Side-chain swaps in a nanobody against a hydrogenase maturation protease

Target, a hydrogenase maturation protease from Nitrososphaerota: MSWREELEKLLAGIPEGGEIVFIGIGNPLRGDDGIGVWIAERLKSAIRRDDVEVFPIGDRVDLLPRILREREPRLIIFFDAADFGGEAGEVKLMPASEASGKTVSTHDIPIELMLKISGVGAPAYVISVQAASIAFGEKLSQRVLKAGEKILEFLAEKLSADRS

Starting nanobody (VHH): QVQLVESGGGLVQAGGSLRLSCAASGFISSNALMHWYRQAPGKEREWVAAIFTSDGSTHYADSVKGRFTISRDNAKNTVYLQMNSLKPEDTAVYYCNVLQPNDDGLLDRYWGQGTQVTVSA

Co-folded model of the target and the binder:
């Protein structure tokens, strides 16, 4: 099953009126490690729905308990750069528990542990993009940027329709 | 308000073992994450292992799984890192870290000063 098919299935499974939270993590100053924030920033600008909130938090994972405690999300989706042994720009959708050892982010604390300490029981997934380079000062690589554009296009399309 | 003091570092030959300790003073939440991190010269700090105070569950970076064991003495607020089968790549300053909720709904993070581990070939 493609990441698009899996993501569409997750979105369709949310009860009417259920809130979705998207979170972009990573370091924009470290090449492809900036893709999560890049996607989140643009998705936040593209979507105006009361049941969708987007947080490009970068390295501020300490904000997660407040963000999530003030909401009752039915689904949490992270955007992150990863090294899962794929080709640069390859996209995978994984449960947060499976993504914990694959992130290239310098935040270092596994997303699974951040969710646990936040006390939130909602299902959480990571849309991971295979990084090519995370060298400091570099821009997003072309393959990773194209992957981010595809993720953004898909989500903007699926979330632009009124679900209520 | 929380102070962390690491000990147990030193020089050891490859294949050897060391046990690090981290004594915490001050309040440690029953819902806290107690960690070990390390930083080699010229490299970014990396997470090594964690233990969750609420249920004692343990988590490890792939690079240390099967060789390192984190544990906690609940009565003493002390966290240990047993390091076996040490490799030169494990050479680093090892830091204790506590992450716990505060009254504002954020996480407070506390660091120790670190202890040097040097593994000779």
């Amino acid at each position: 099953m493609s990441w698009r098919e899996e993501l569409e299935k997750l979105l369709a499974g949310i009860p009417e009126g259920g809130e979705i939270v998207f979170i972009g993590i990573g370091n924009p100053l470290r090449g492809d490690d900036g893709i999560g924030v890049w996607i989140a920033e643009r998705l936040k600008s593209a979507i105006r729905r009361d049941d969708v909130e987007v947080f490009p938090i970068g390295d501020r994972v300490d904000l997660l308990p407040r963000i999530l405690r003030e909401r009752e999300p039915r689904l949490i989706i992270f955007f992150d750069a990863a090294d899962f042994g794929g080709e640069a720009g390859e996209v995978k959708l994984m449960p947060a528990s499976e993504a914990s050892g694959k992130t290239v982010s310098t935040h270092d604390i596994p997303i699974e542990l951040m969710l646990k300490i936040s006390g939130v029981g909602a299902p959480a997934y990571v849309i991971s993009v295979q990084a090519a380079s995370i060298a400091f000062g570099e821009k997003l690589s072309q393959r990773v940027l194209k992957a981010g554009e595809k993720i953004l296009e898909f989500l903007a399309e699926k979330l632009s329709a009124d679900r209520s | 308000q929380v102070q962390l003091v690491e000990s147990g570092g030193g020089l050891v030959q490859a294949g050897g073992s060391l046990r690090l300790s981290c004594a915490a003073s001050g309040f440690i939440s029953s819902n806290a994450l107690m960690h070990w991190y390390r930083q080699a010269p010229g490299k970014e700090r990396e997470w090594v292992a964690a233990i969750f105070t609420s249920d004692g569950s343990t988590h490890y970076a792939d690079s240390v799984k099967g060789r390192f064991t984190i544990s906690r003495d609940n009565a003493k607020n002390t966290v240990y890192l047993q390091m076996n089968s040490l490799k030169p790549e494990d050479t680093a300053v090892y830091y204790c870290n506590v992450l716990q909720p505060n009254d504002d709904g954020l996480l407070d993070r506390y660091w120790g000063q670190g202890t040097q581990v040097t593994v000779s070939a």

Residues are numbered sequentially along each chain, not by an antibody scheme. The site combines two helical stretches of the target, V61 to E70 and L113 to S118, with loop residues R30, T106 to P110 and G119. All structures and binding effects here are computed estimates, and none has been measured. Each variant is compared with the template, the best design so far, and swaps always refer to the nanobody.

The first variant combines L33R in CDR1 with L106Y in CDR3. L33 rests on target I109 and L113, and L106 on target L63 and R66. Predicted affinity is much lower, and the starting design remains the template. No reliable binding pose emerges. A charge among hydrophobic residues or a bulky ring at 106 could be responsible.

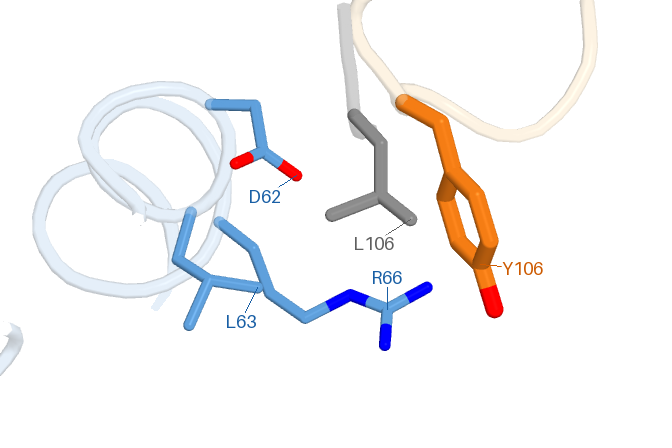
L106Y, overlaid on the starting pose near target D62, L63 and R66, with the old side chain gray, the new one orange and target residues blue. In every panel, a dashed line is a polar contact in that particular model; the discussion ignores those that don't recur across predictions.

G105D adds a side chain to a CDR3 glycine whose backbone hydrogen-bonds to that of target R66. Predicted affinity is higher, and this becomes the template. The aspartate keeps the bond, packs against R66 and forms a salt bridge with target R69. Either added contact could help, as could a less flexible loop.

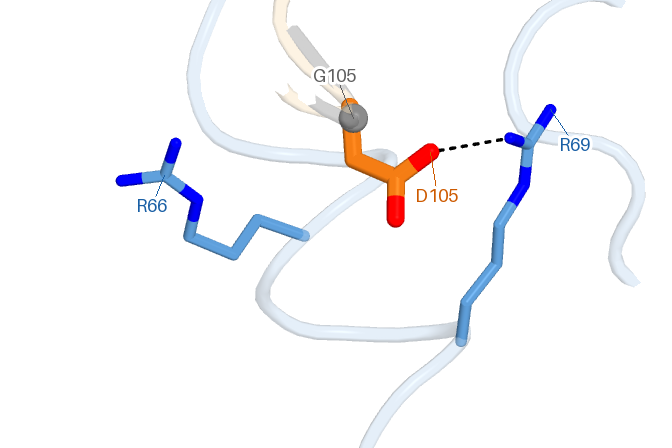
G105D with target R66 and R69.

D105L replaces that aspartate, the partner of target R66 and R69, with an uncharged residue. Predicted affinity is essentially unchanged, so D105 stays. Leucine loses the salt bridge but retains the backbone bond and packing, suggesting that a side chain against R66 matters more than its charge.

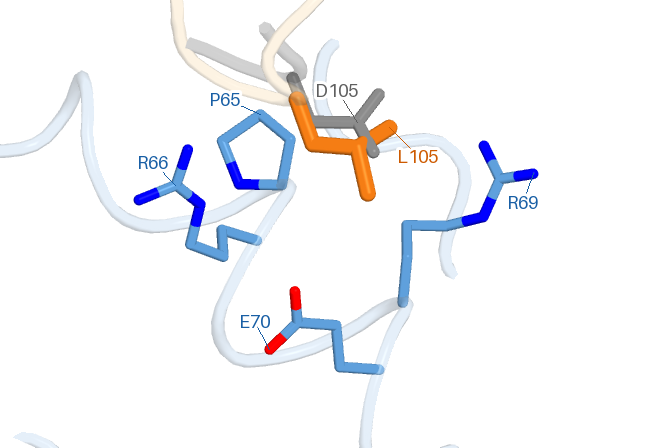
D105L with target P65, R66, R69 and E70.

R109S shortens a CDR3 arginine that only grazes target V61. The swap leaves predicted affinity about the same and is not kept. Serine makes no lasting target contact, and the arginine probably contributes little in this template.

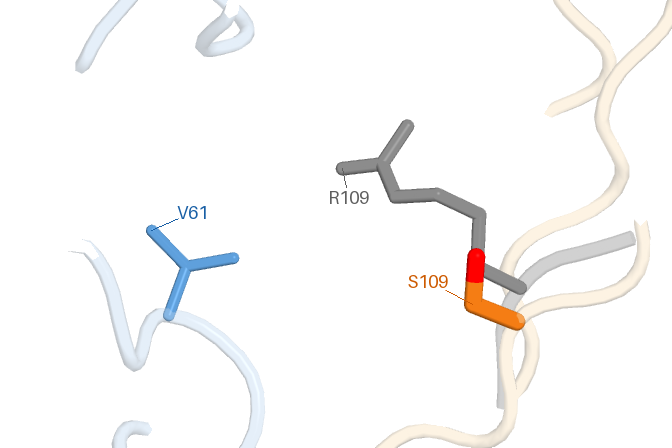
R109S with target V61.

L106V and L107P alter neighboring CDR3 leucines. L106 lies on target L63 and R66, while L107 touches target D62, P65 and I117 and bonds to the D62 backbone. Predicted affinity is far lower, and both swaps are dropped. The complex cannot be modelled with confidence. Proline lacks a backbone NH and valine has less reach, so either may unseat the loop.

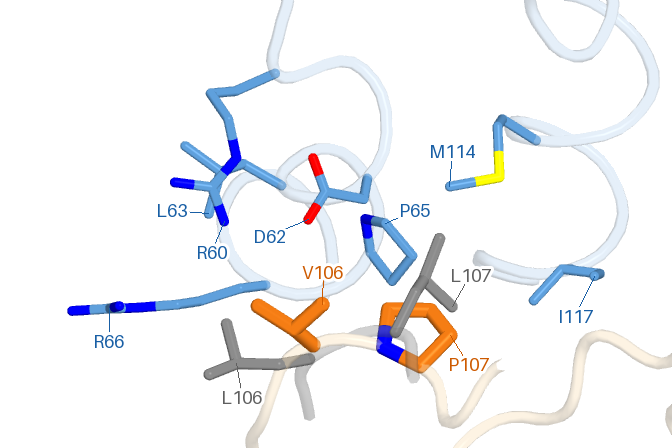
L106V and L107P among target residues including D62, L63, P65 and R66.

L99M and P101V change CDR3 residues that both contact target I117. The pair gives higher predicted affinity and is carried forward. M99 now reaches target I109, and V101 spans target P65, R69 and I117. Broader nonpolar coverage is a plausible reason, though the credit cannot be divided.

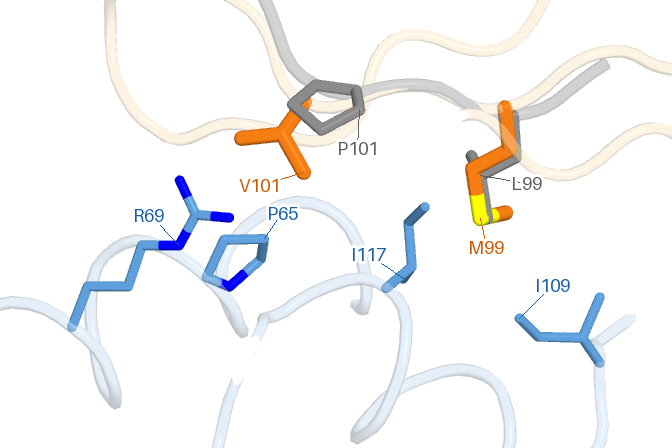
L99M and P101V with target P65, R69, I109 and I117.

D104S removes a CDR3 charge at a position with a backbone hydrogen bond to target R66. Predicted affinity hardly moves, and D104 is retained. Serine makes the same bond, which apparently does not need an acidic side chain.

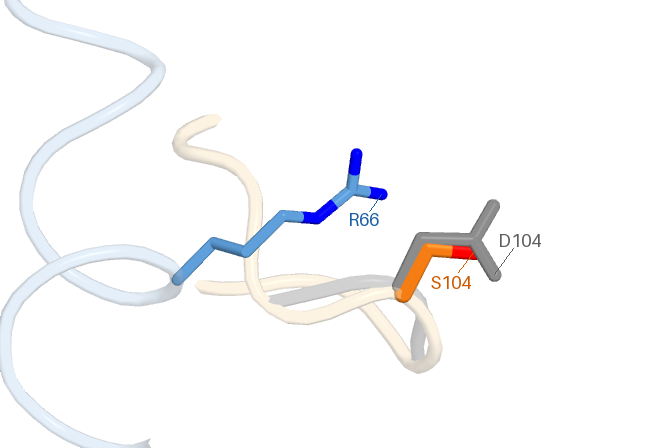
D104S with target R66.

F52I removes a CDR2 ring lying across target L113, K116 and I117. Predicted affinity is comparable, and the template stands. Isoleucine touches only K116, but nanobody N31 and L33 pick up I117, perhaps offsetting the loss.

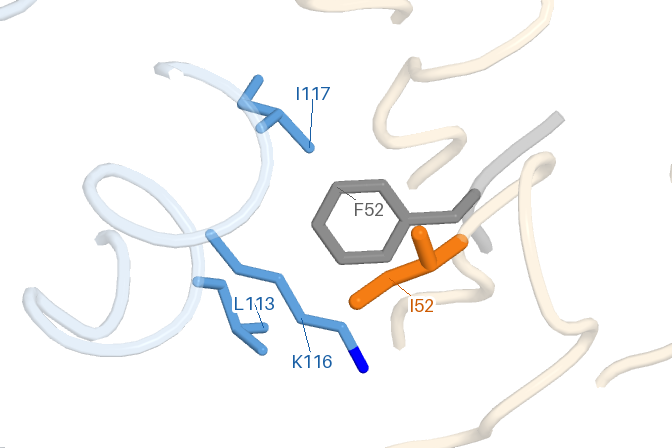
F52I with target L113, K116 and I117.

S54G trims a CDR2 serine that has no persistent target contact. With predicted affinity level, the swap is set aside. Glycine also stays clear of the target, and the nearby contact shifts seem to balance out.

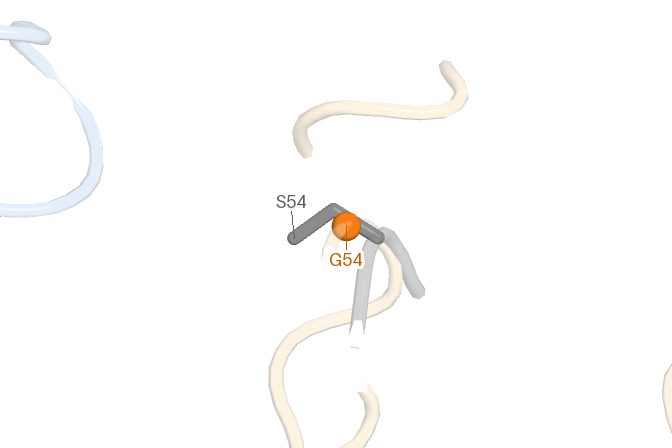
S54G, with no target residue near enough to show.

S29P and F52H pair a CDR1 position free of stable target contacts with the ring over target L113, K116 and I117. Predicted affinity is higher, and both enter the template. P29 remains out of contact and H52 touches only K116. Nanobody L33 gains I117, N31 hydrogen-bonds to the I117 backbone, and framework Y37 bonds to target D108. F52I produced similar I117 contacts without benefit, so the Y37 bond or a stiffer CDR1 may matter, but neither swap is isolated.

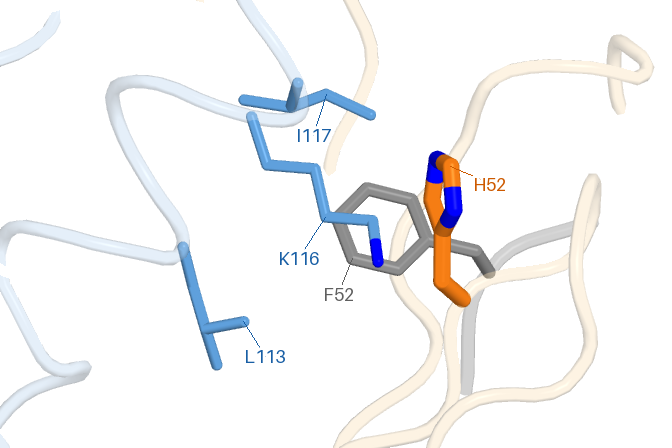
F52H with target L113, K116 and I117.

L107V shortens the leucine that packs on target D62 and P65 and bonds to the D62 backbone. The result is lower predicted affinity, so leucine stays. Valine keeps the packing and adds target M114, but the backbone bond disappears, as do hydrogen bonds to target D108 and K116. Branching close to the backbone may shift how the loop sits.

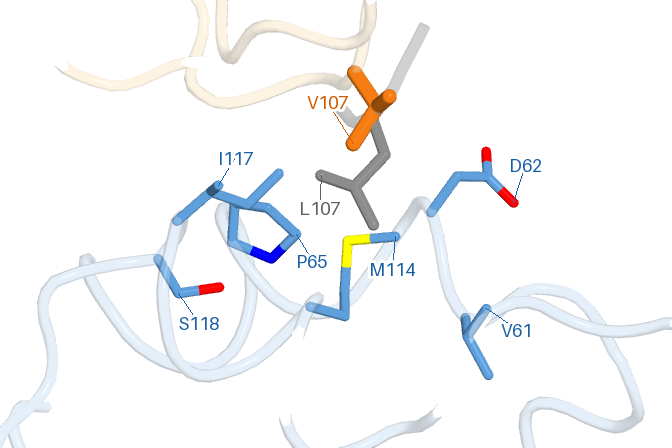
L107V with target residues including D62, P65 and M114.

N31K and L106W replace the CDR1 asparagine bonded to the target I117 backbone and the leucine on target L63 and R66. Predicted affinity is much lower, and neither is adopted. K31 loses the bond and only brushes I117. W106 keeps leucine's partners, but nanobody L107 loses its backbone bond to target D62, possibly because the large ring displaces CDR3. Either swap may be at fault.

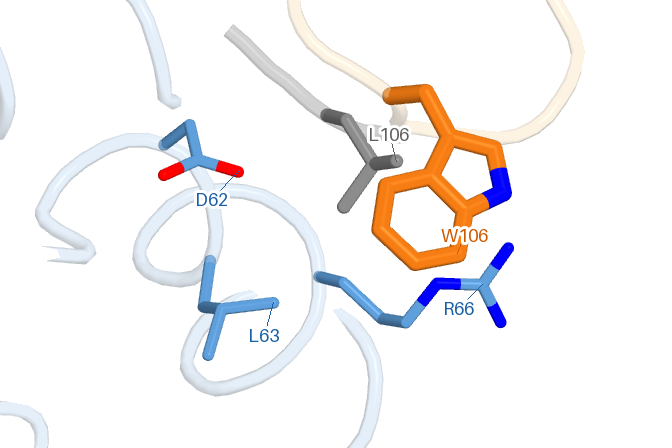
L106W with target D62, L63 and R66.

L106D is combined with L107V, changing the leucines that cover target L63 and R66, and D62 and P65, respectively. Predicted affinity is again lower, and the template is unchanged. D106 trades its packing for a salt bridge with R66, and V107 again lacks the D62 backbone bond. L107V alone may explain the decline, and the new charge pair does not rescue it.

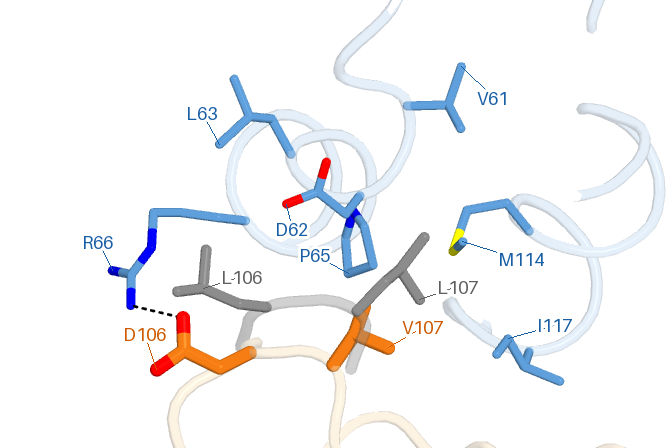
L106D and L107V with target residues including D62, L63, P65 and R66.

H35V puts a small hydrophobic residue in place of a CDR1 histidine that contacts target I109. Predicted affinity is higher, making this the template. Valine still meets I109, while framework W47 gains a hydrogen bond to the target D108 backbone and framework E44 packs against target H107. Valine probably suits the isoleucine better and lets this target loop settle closer.

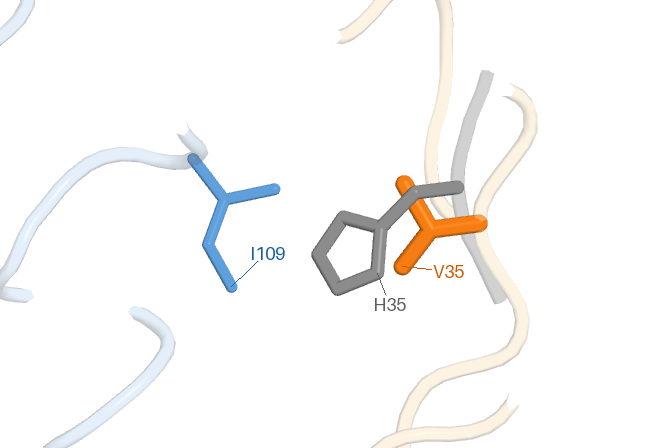
H35V with target I109.

H59K and V101P change a CDR2 histidine on target L113 and the valine on target P65. Together they give lower predicted affinity and are discarded. K59 keeps L113 and adds a salt bridge with target E112, whereas P101 leaves P65 and scarcely reaches target I117. The lost packing would fit the earlier gain that included P101V, although lysine could also carry a cost.

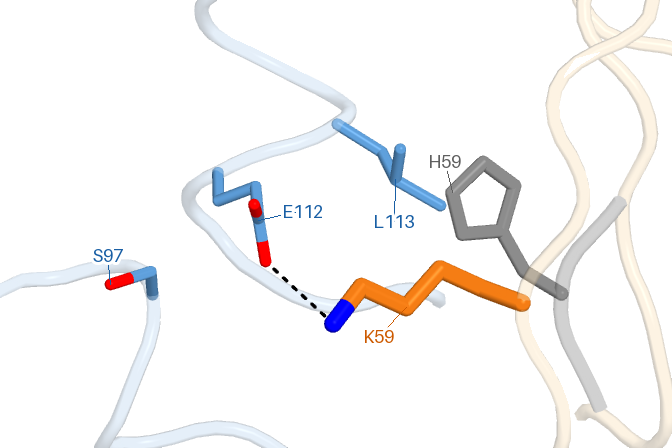
H59K with target S97, E112 and L113.

L106M places a flexible, unbranched side chain at the position touching target L63 and R66. Predicted affinity is similar, and L106 is kept. Methionine preserves both contacts and adds target D62, probably serving as an equivalent hydrophobic filler.

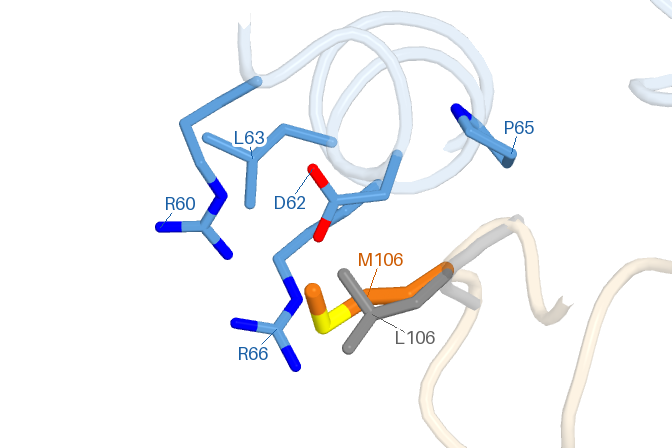
L106M with target residues including D62, L63 and R66.

The best design carries S29P, H35V, F52H, L99M, P101V and G105D. Its interface is confidently modelled, and its predicted affinity is much higher than that of the starting nanobody.

Final sequence: QVQLVESGGGLVQAGGSLRLSCAASGFIPSNALMVWYRQAPGKEREWVAAIHTSDGSTHYADSVKGRFTISRDNAKNTVYLQMNSLKPEDTAVYYCNVMQVNDDDLLDRYWGQGTQVTVSA

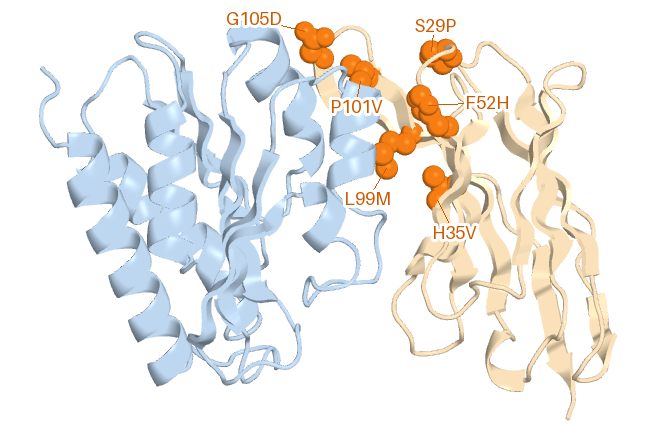
The final complex, with the target pale blue, the nanobody pale orange and the changed side chains as orange spheres.

The predictions favor a CDR3 that lies along the target helix, with backbone bonds to target D62 and R66. They favor leucine at nanobody 107, leucine or methionine at 106, and a side chain at 105, acidic or not, against R66. Target P65, I109, L113 and I117 appear to want nonpolar partners, supplied by nanobody V101, V35, M99 and L33. Around these, nanobody N31 bonds to the target I117 backbone, Y37 and W47 engage target D108, D55 and S57 hold target K116, and E44 pairs with target R30. Nanobody positions 52, 54, 104 and 109 tolerate the single swaps tried.

The predictions disfavor valine at 107 and, less certainly because they appear only in pairs, proline at 101 or 107, aromatic rings, valine or aspartate at 106, and positive charges at 31, 33 or 59. An added salt bridge does not appear to make up for lost packing or backbone bonds.